# Binding HPr: a minibinder, swap by swap

A leucine on a helix of the target, the phosphocarrier protein HPr from Bacillaceae, sits at the heart of this site, where helices 4 and 5 of an 88-residue minibinder meet it.

Target sequence: MESTEHFSIAQNFSSKKVFQLVSVANQFESNILIELNEKKLNAKSLLSVGMLHGLNGRICVHAEGTDSKTALHELKRICLD

Starting binder: EVKRAILDVFRNSDNPAFAEVVRMAGKDGGRAKKILSENFSEKDLDRALLAALKKMGVAPDDDEKFSAVLRMMKSIVDAAKRGEFRPQ

Structure prediction before any mutation:
């Protein structure tokens, strides 16, 4: 089961937000990819998600798995919070 | 220094391939590159990053130190993938 969300981040990603996003993403079974500027980042990897630190703009999140819709909903909430 | 903290983490890692990469860098970059490609998972690199952040006492909201550690870790990994990493 695949789900995709597009949304914009107005505030720069802080290191705290990066840690929070990675922590929450690891609670889901789905594979989760974040796309920014044509680069695909593993949402469960701190080194990958850390690339979002200090950035804002339009991102796309792809999730594949049985809990993909719930995962996207929670990650979107964290990103927009 | 950030680089020194990361190298110490590599040298003391539970994954002996990290120590071998540091040892082979500067001597045989091709071998260091091969060790990196065969032995480093994304999870291993994340653990090393977390260990380096802890070693330097980086708080979750310390954006400047977080960014410095992240950039150095990425630089080291990228250079090692090219066979060009130097531990100096």
């Amino acid at each position: 089961m695949e789900s995709t969300e597009h949304f914009s981040i107005a505030q720069n990603f802080s290191s705290k937000k990066v840690f929070q996003l990675v922590s929450v993403a690891n609670q889901f079974e789905s594979n989760i990819l974040i796309e920014l500027n044509e680069k695909k980042l593993n949402a469960k990897s701190l080194l990958s998600v850390g690339m979002l630190h200090g950035l804002n703009g339009r991102i796309c999140v792809h999730a594949e798995g049985t809990d993909s819709k719930t995962a996207l909903h929670e990650l979107k909430r964290i990103c927009l919070d | 220094e950030v680089k020194r903290a990361i190298l110490d983490v590599f040298r003391n890692s539970d994954n002996p391939a990290f120590a071998e990469v540091v040892r082979m860098a500067g001597k045989d970059g091709g071998r260091a590159k091969k060790i990196l490609s065969e032995n480093f998972s994304e999870k291993d690199l994340d653990r090393a990053l977390l260990a380096a952040l802890k070693k330097m006492g980086v708080a979750p909201d310390d954006d400047e130190k977080f960014s410095a550690v992240l950039r150095m870790m990425k630089s080291i990994v990228d250079a090692a993938k090219r066979g060009e990493f130097r531990p100096q």

Every structure and binding effect described here comes from computation, not measurement. Swaps are always in the binder, and each variant is built on, and compared with, the best design so far.

## Around the target's Phe19 and Leu47

Is Leu53Lys/Asp61Asn expected to keep, gain or lose binding? It is predicted to lose a great deal. In helix 4, Leu53 rests against the target's Phe19, while loop residue Asp61 only grazes the target's Ser15. The variant cannot be placed reliably on HPr. Replacing a hydrophobic contact with a charge may be the problem, but neither swap is tested alone.

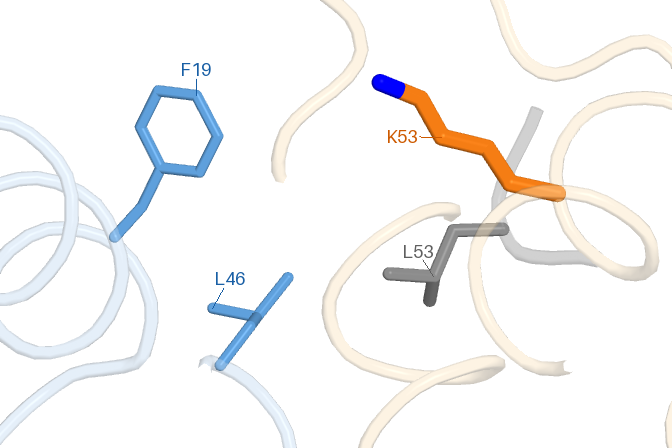
Leu53Lys beside the target's Phe19 and Leu46, with the old side chain gray, the new one orange and target residues blue. The close-ups each come from a single predicted structure, whose polar contacts are dashed; the text follows the consensus of the predictions, so the two can differ.

Does Leu70His improve binding? Yes, the predicted improvement is large, and the swap is carried forward. Leu70, in helix 5, lies against the target's Leu47, Gly50 and Met51. Histidine keeps those contacts and adds a hydrogen bond to the Leu47 backbone. Its ring probably suits this spot because it can both cover a nonpolar surface and satisfy a polar backbone group.

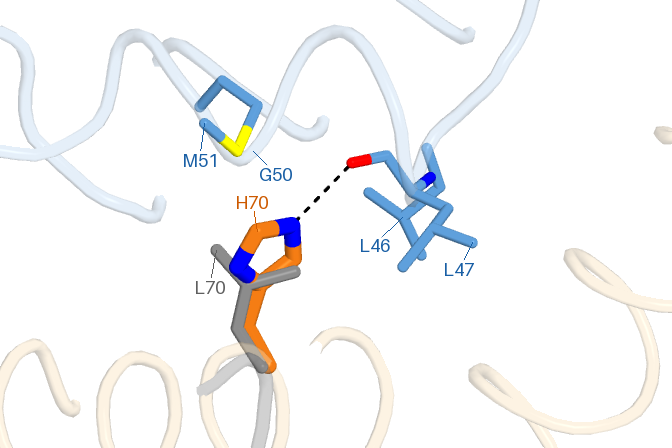
Leu70His with the target's Leu47, Gly50 and Met51.

After Leu49Tyr, does the binder hold HPr more or less avidly? Much less avidly, the prediction suggests. Like leucine, tyrosine at this helix 4 position touches the target's Leu46 and Leu47. However, the binder's Leu45 loses contact with Leu47, and its Phe66 with Leu46, so the larger ring may wedge its neighbors away.

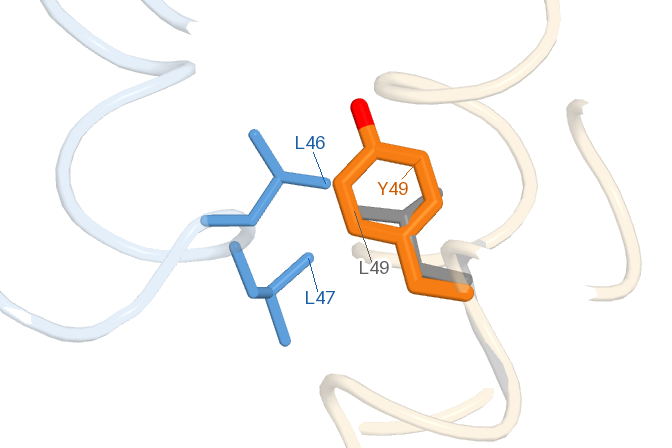
Leu49Tyr against the target's Leu46 and Leu47.

## Helix 5 and its surroundings

Should Glu42Arg/Phe66Leu keep, gain or lose binding? A heavy loss is predicted. Glu42, in helix 4, hydrogen-bonds to the target's Asn42 and Ser45, while Phe66, in helix 5, nestles among the target's Ser15, Phe19, Leu46, Gly50 and His53. With the charge reversed and the ring removed together, no dependable bound arrangement emerges, and the blame cannot be divided.

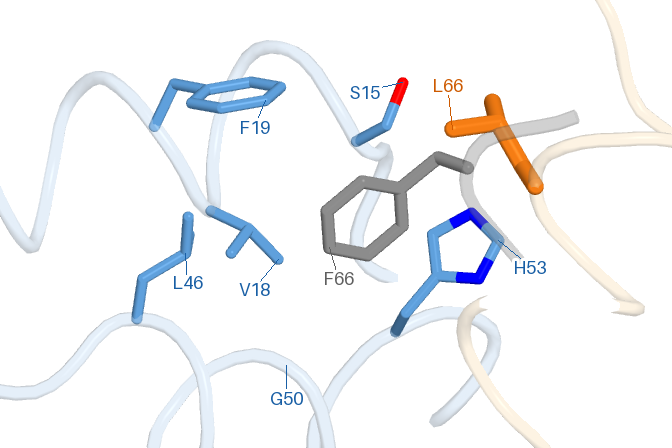
Phe66Leu, laid onto the earlier design's pose, among the target's Ser15, Phe19, Gly50 and His53.

Is Ser67Gly an improvement? No, computed binding is about the same, and serine stays. Either residue only brushes the target's His53 from helix 5. The binder's Asp63 stops packing against that histidine, apparently at little cost.

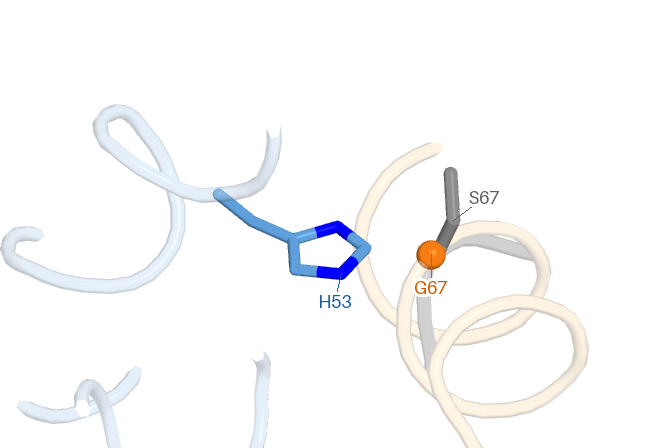
Ser67Gly near the target's His53.

With Glu1Ser/Met73Phe, is binding tighter or weaker? It is predicted to be tighter, and both swaps are kept. Position 1 has no lasting contact with HPr in either form. In helix 5, Phe73 meets the target's Leu47, as methionine does. A rigid ring may cover that leucine better, though no variant separates the two swaps.

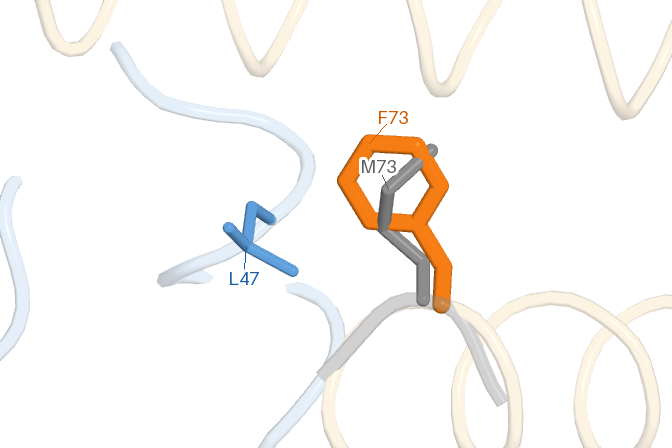
Met73Phe beside the target's Leu47.

Would Ser67Gln/His70Ile keep, gain or lose binding? It is expected to lose heavily. Gln67 reaches the target's His53, and the binder's Glu42 gains a hydrogen bond to the target's Ser48. Ile70, however, retains only the target's Gly50, giving up Met51 and Leu47, backbone hydrogen bond included. Losing histidine is the likelier cause, although glutamine may contribute.

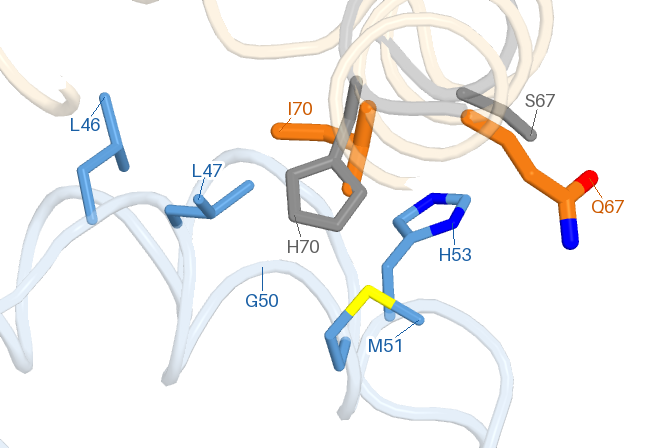
His70Ile and Ser67Gln with the target's Leu47, Gly50, Met51 and His53.

## The margins of the interface

Does Phe40Ile represent an improvement? Yes, modelled binding improves, and the swap joins the best design so far. Neither side chain at this loop position stays in touch with HPr, and the nearby binder residue Glu42 loses its hydrogen bond to the target's Ser45. The contacts do not explain the gain.

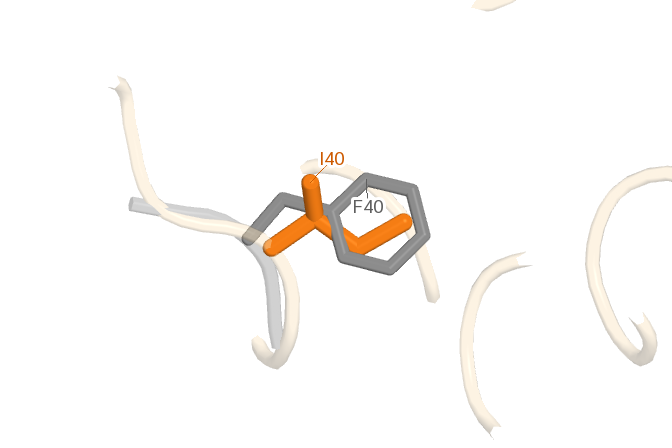
Phe40Ile, with no target residue near enough to draw.

After Lys74Ala, does the binder bind more or less avidly? Apparently neither, as the prediction hardly moves, and lysine is retained. Lys74, in helix 5, lies along the target's Leu47 and Met51, whereas alanine scarcely reaches Leu47. That packing seems to contribute little.

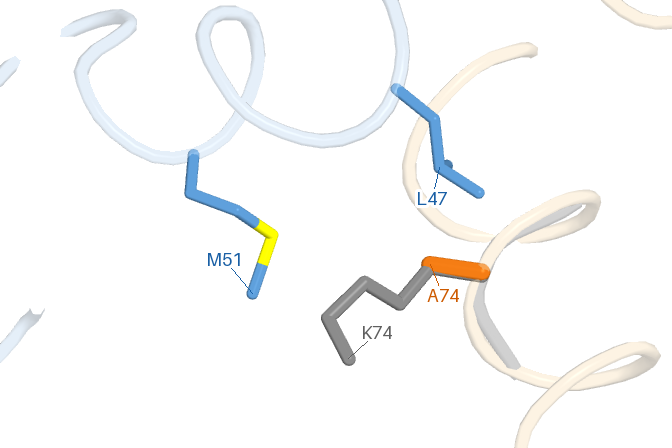
Lys74Ala near the target's Leu47 and Met51.

## Around the target's Ser15 and His53

Is Asp63Lys likely to keep, gain or lose binding? The computed result is a large loss. Asp63, in helix 5, contacts the target's Ser14 and hydrogen-bonds to its His53 and to the side chain and backbone of its Ser15. Lysine merely skims Ser15 and His53. This polar niche appears to need a short hydrogen-bond acceptor, and a restored bond between the binder's Glu42 and the target's Ser45 does not compensate.

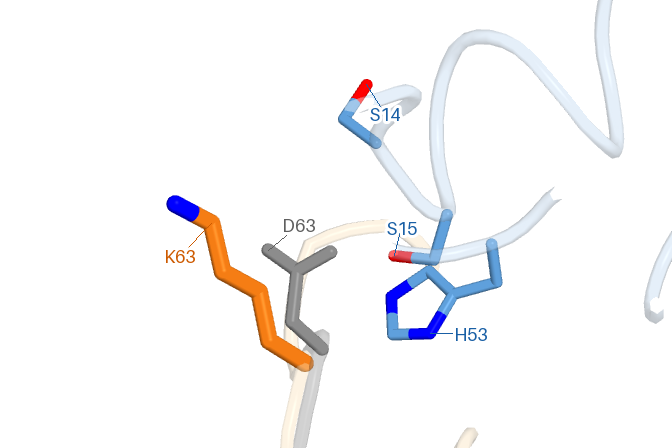
Asp63Lys with the target's Ser14, Ser15 and His53.

Does Leu49Val/Asp63His improve on the best design so far? No, a large regression is predicted. The shorter Val49 keeps the target's Leu46 but loses its Leu47. His63 preserves the contacts with the target's Ser14 and His53, but not the hydrogen bonds to Ser15. Either loss, or both, could account for the result.

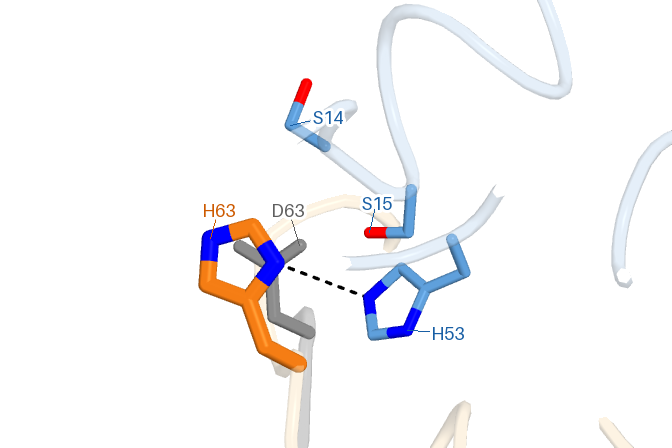
Asp63His beside the target's Ser14, Ser15 and His53.

Does Phe66Val make the binder more or less avid? Less avid, according to the prediction. Valine still touches the target's Ser15 and Phe19 but falls short of its Gly50 and His53. Hydrogen bonds from the binder's Pro60 and Asp63 to the target's Lys16 and His53, respectively, also disappear. The ring probably helps seat this whole region.

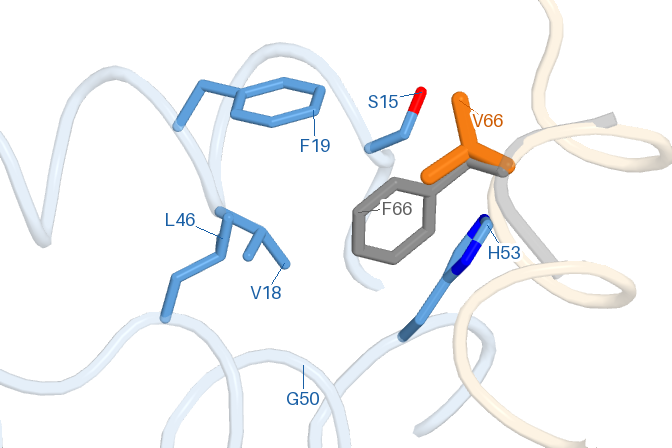
Phe66Val among the target's Ser15, Phe19, Gly50 and His53.

## Across helices 4 and 5

Can Asp46Val/Phe66Leu be expected to keep, gain or lose binding? It is predicted to lose severely. The binder's Asp46, in helix 4, hydrogen-bonds to the target's Ser45 and the backbone of its Leu46 and Leu47, which a valine side chain cannot do. Leucine also removes the ring at position 66. No trustworthy complex results, so the new contacts and each swap's share are unknown.

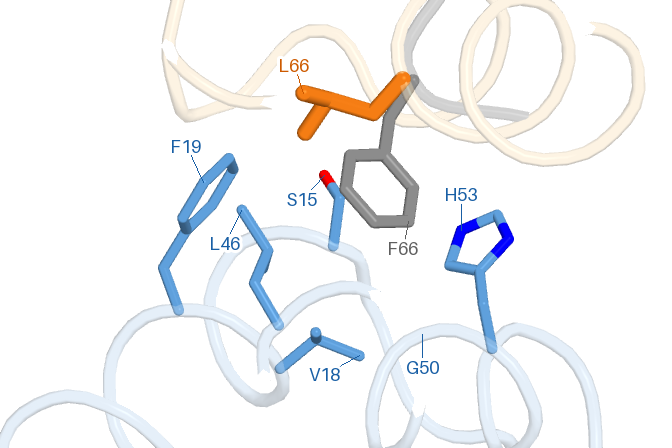
Phe66Leu, overlaid on the earlier design's pose, with the target's Phe19, Leu46, Gly50 and His53.

Is Phe66Ala an improvement? No, modelled binding falls steeply. Alanine leaves the target's Phe19 and Gly50 and hardly reaches its Ser15 and His53. The binder's Asp63 also loses its bond to His53, and its His70 parts from the target's Met51. Alanine fares worse than valine, consistent with a hollow that needs filling.

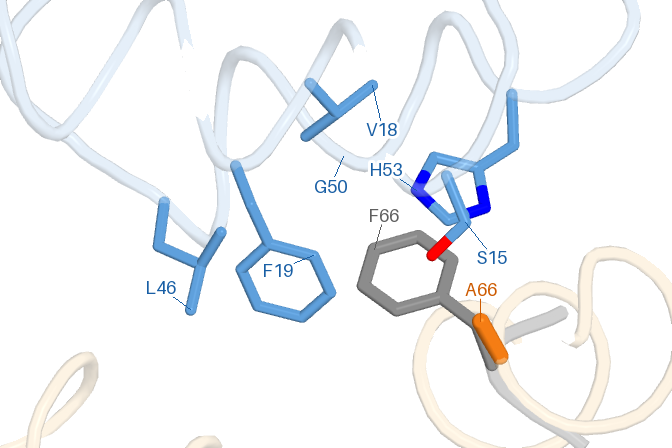
Phe66Ala among the target's Ser15, Phe19, Gly50 and His53.

After Glu42Met/Pro87Val, is HPr held more or less avidly? Neither, by prediction, and the swaps are set aside. Met42 still touches the target's Ser45 but gives up glutamate's hydrogen bond to the target's Asn42, while loop position 87 makes no persistent contact either way. That bond looks dispensable.

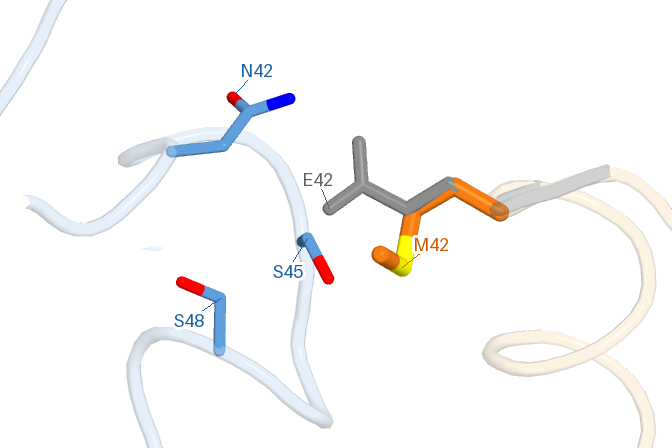
Glu42Met near the target's Asn42, Ser45 and Ser48.

Should Leu53Phe keep, gain or lose binding? It is expected to keep about the same binding, so leucine stays. Phenylalanine preserves the contact with the target's Phe19 and also reaches its Leu46. Either hydrophobic side chain seems adequate, and the extra contact brings no clear benefit.

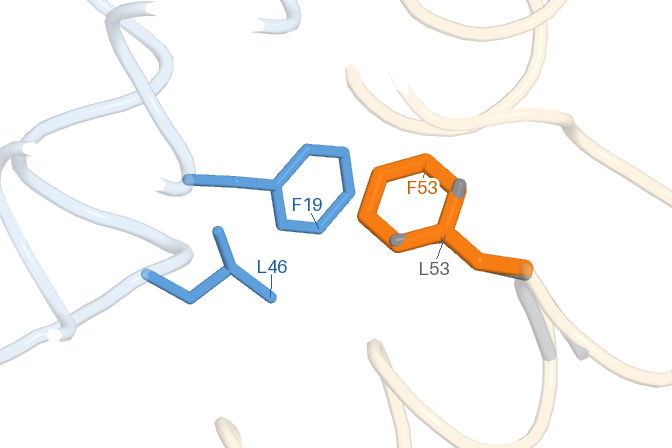
Leu53Phe against the target's Phe19 and Leu46.

Does Asp46Gln improve binding? No, it is a predicted regression. Of aspartate's hydrogen bonds to the target's Ser45, Leu46 and Leu47, glutamine keeps only the link to the Leu46 backbone. The binder's Glu42 also loses hold of the target's Asn42 and Ser45. A short carboxylate probably caps the start of this target helix better than a longer, neutral amide.

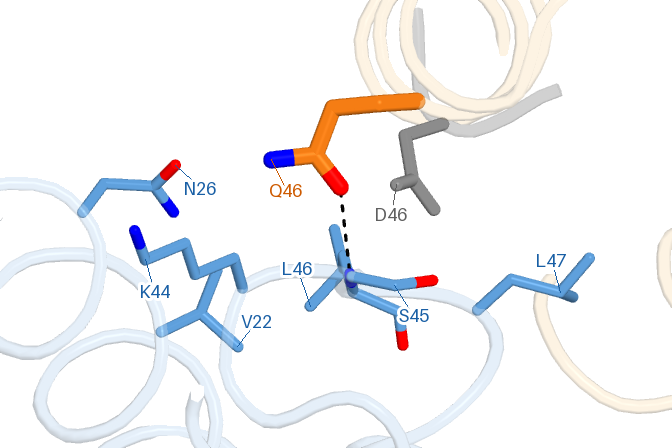
Asp46Gln with the target's Ser45, Leu46 and Leu47.

## The whole interface

The best design overall carries Glu1Ser/Phe40Ile/Leu70His/Met73Phe. It is predicted to bind far better than the start, with a confidently modelled interface.

Final sequence: SVKRAILDVFRNSDNPAFAEVVRMAGKDGGRAKKILSENISEKDLDRALLAALKKMGVAPDDDEKFSAVHRMFKSIVDAAKRGEFRPQ

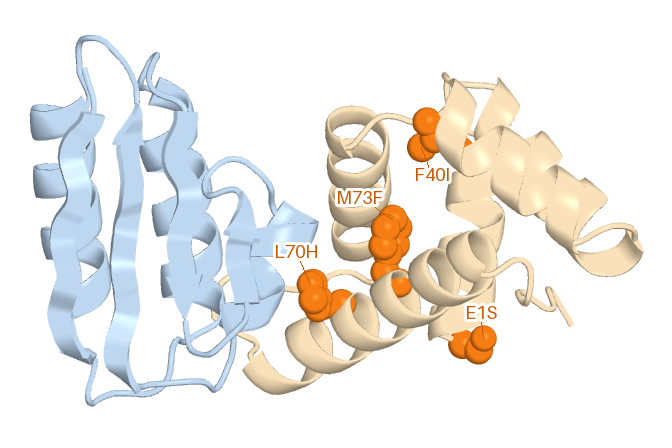
The final complex, with the target pale blue, the binder pale orange and side chains that differ from the start as orange spheres.

The predictions favor a hydrophobic center held by well-placed polar groups. On the binder, that means aspartate at 46 for the backbone beside the target's Ser45, aspartate at 63 for its Ser15 and His53, and histidine at 70 to cover its Leu47 and bond to that backbone. They also favor phenylalanine at binder position 66, leucine at 49 and a hydrophobic residue at 53. Ile40 helps for unclear reasons, and Phe73 may help too.

Binder positions 42, 67 and 74 each tolerate at least one substitution. The predictions argue against shrinking Phe66, putting tyrosine at 49, or trading either aspartate for a longer neutral or positive side chain.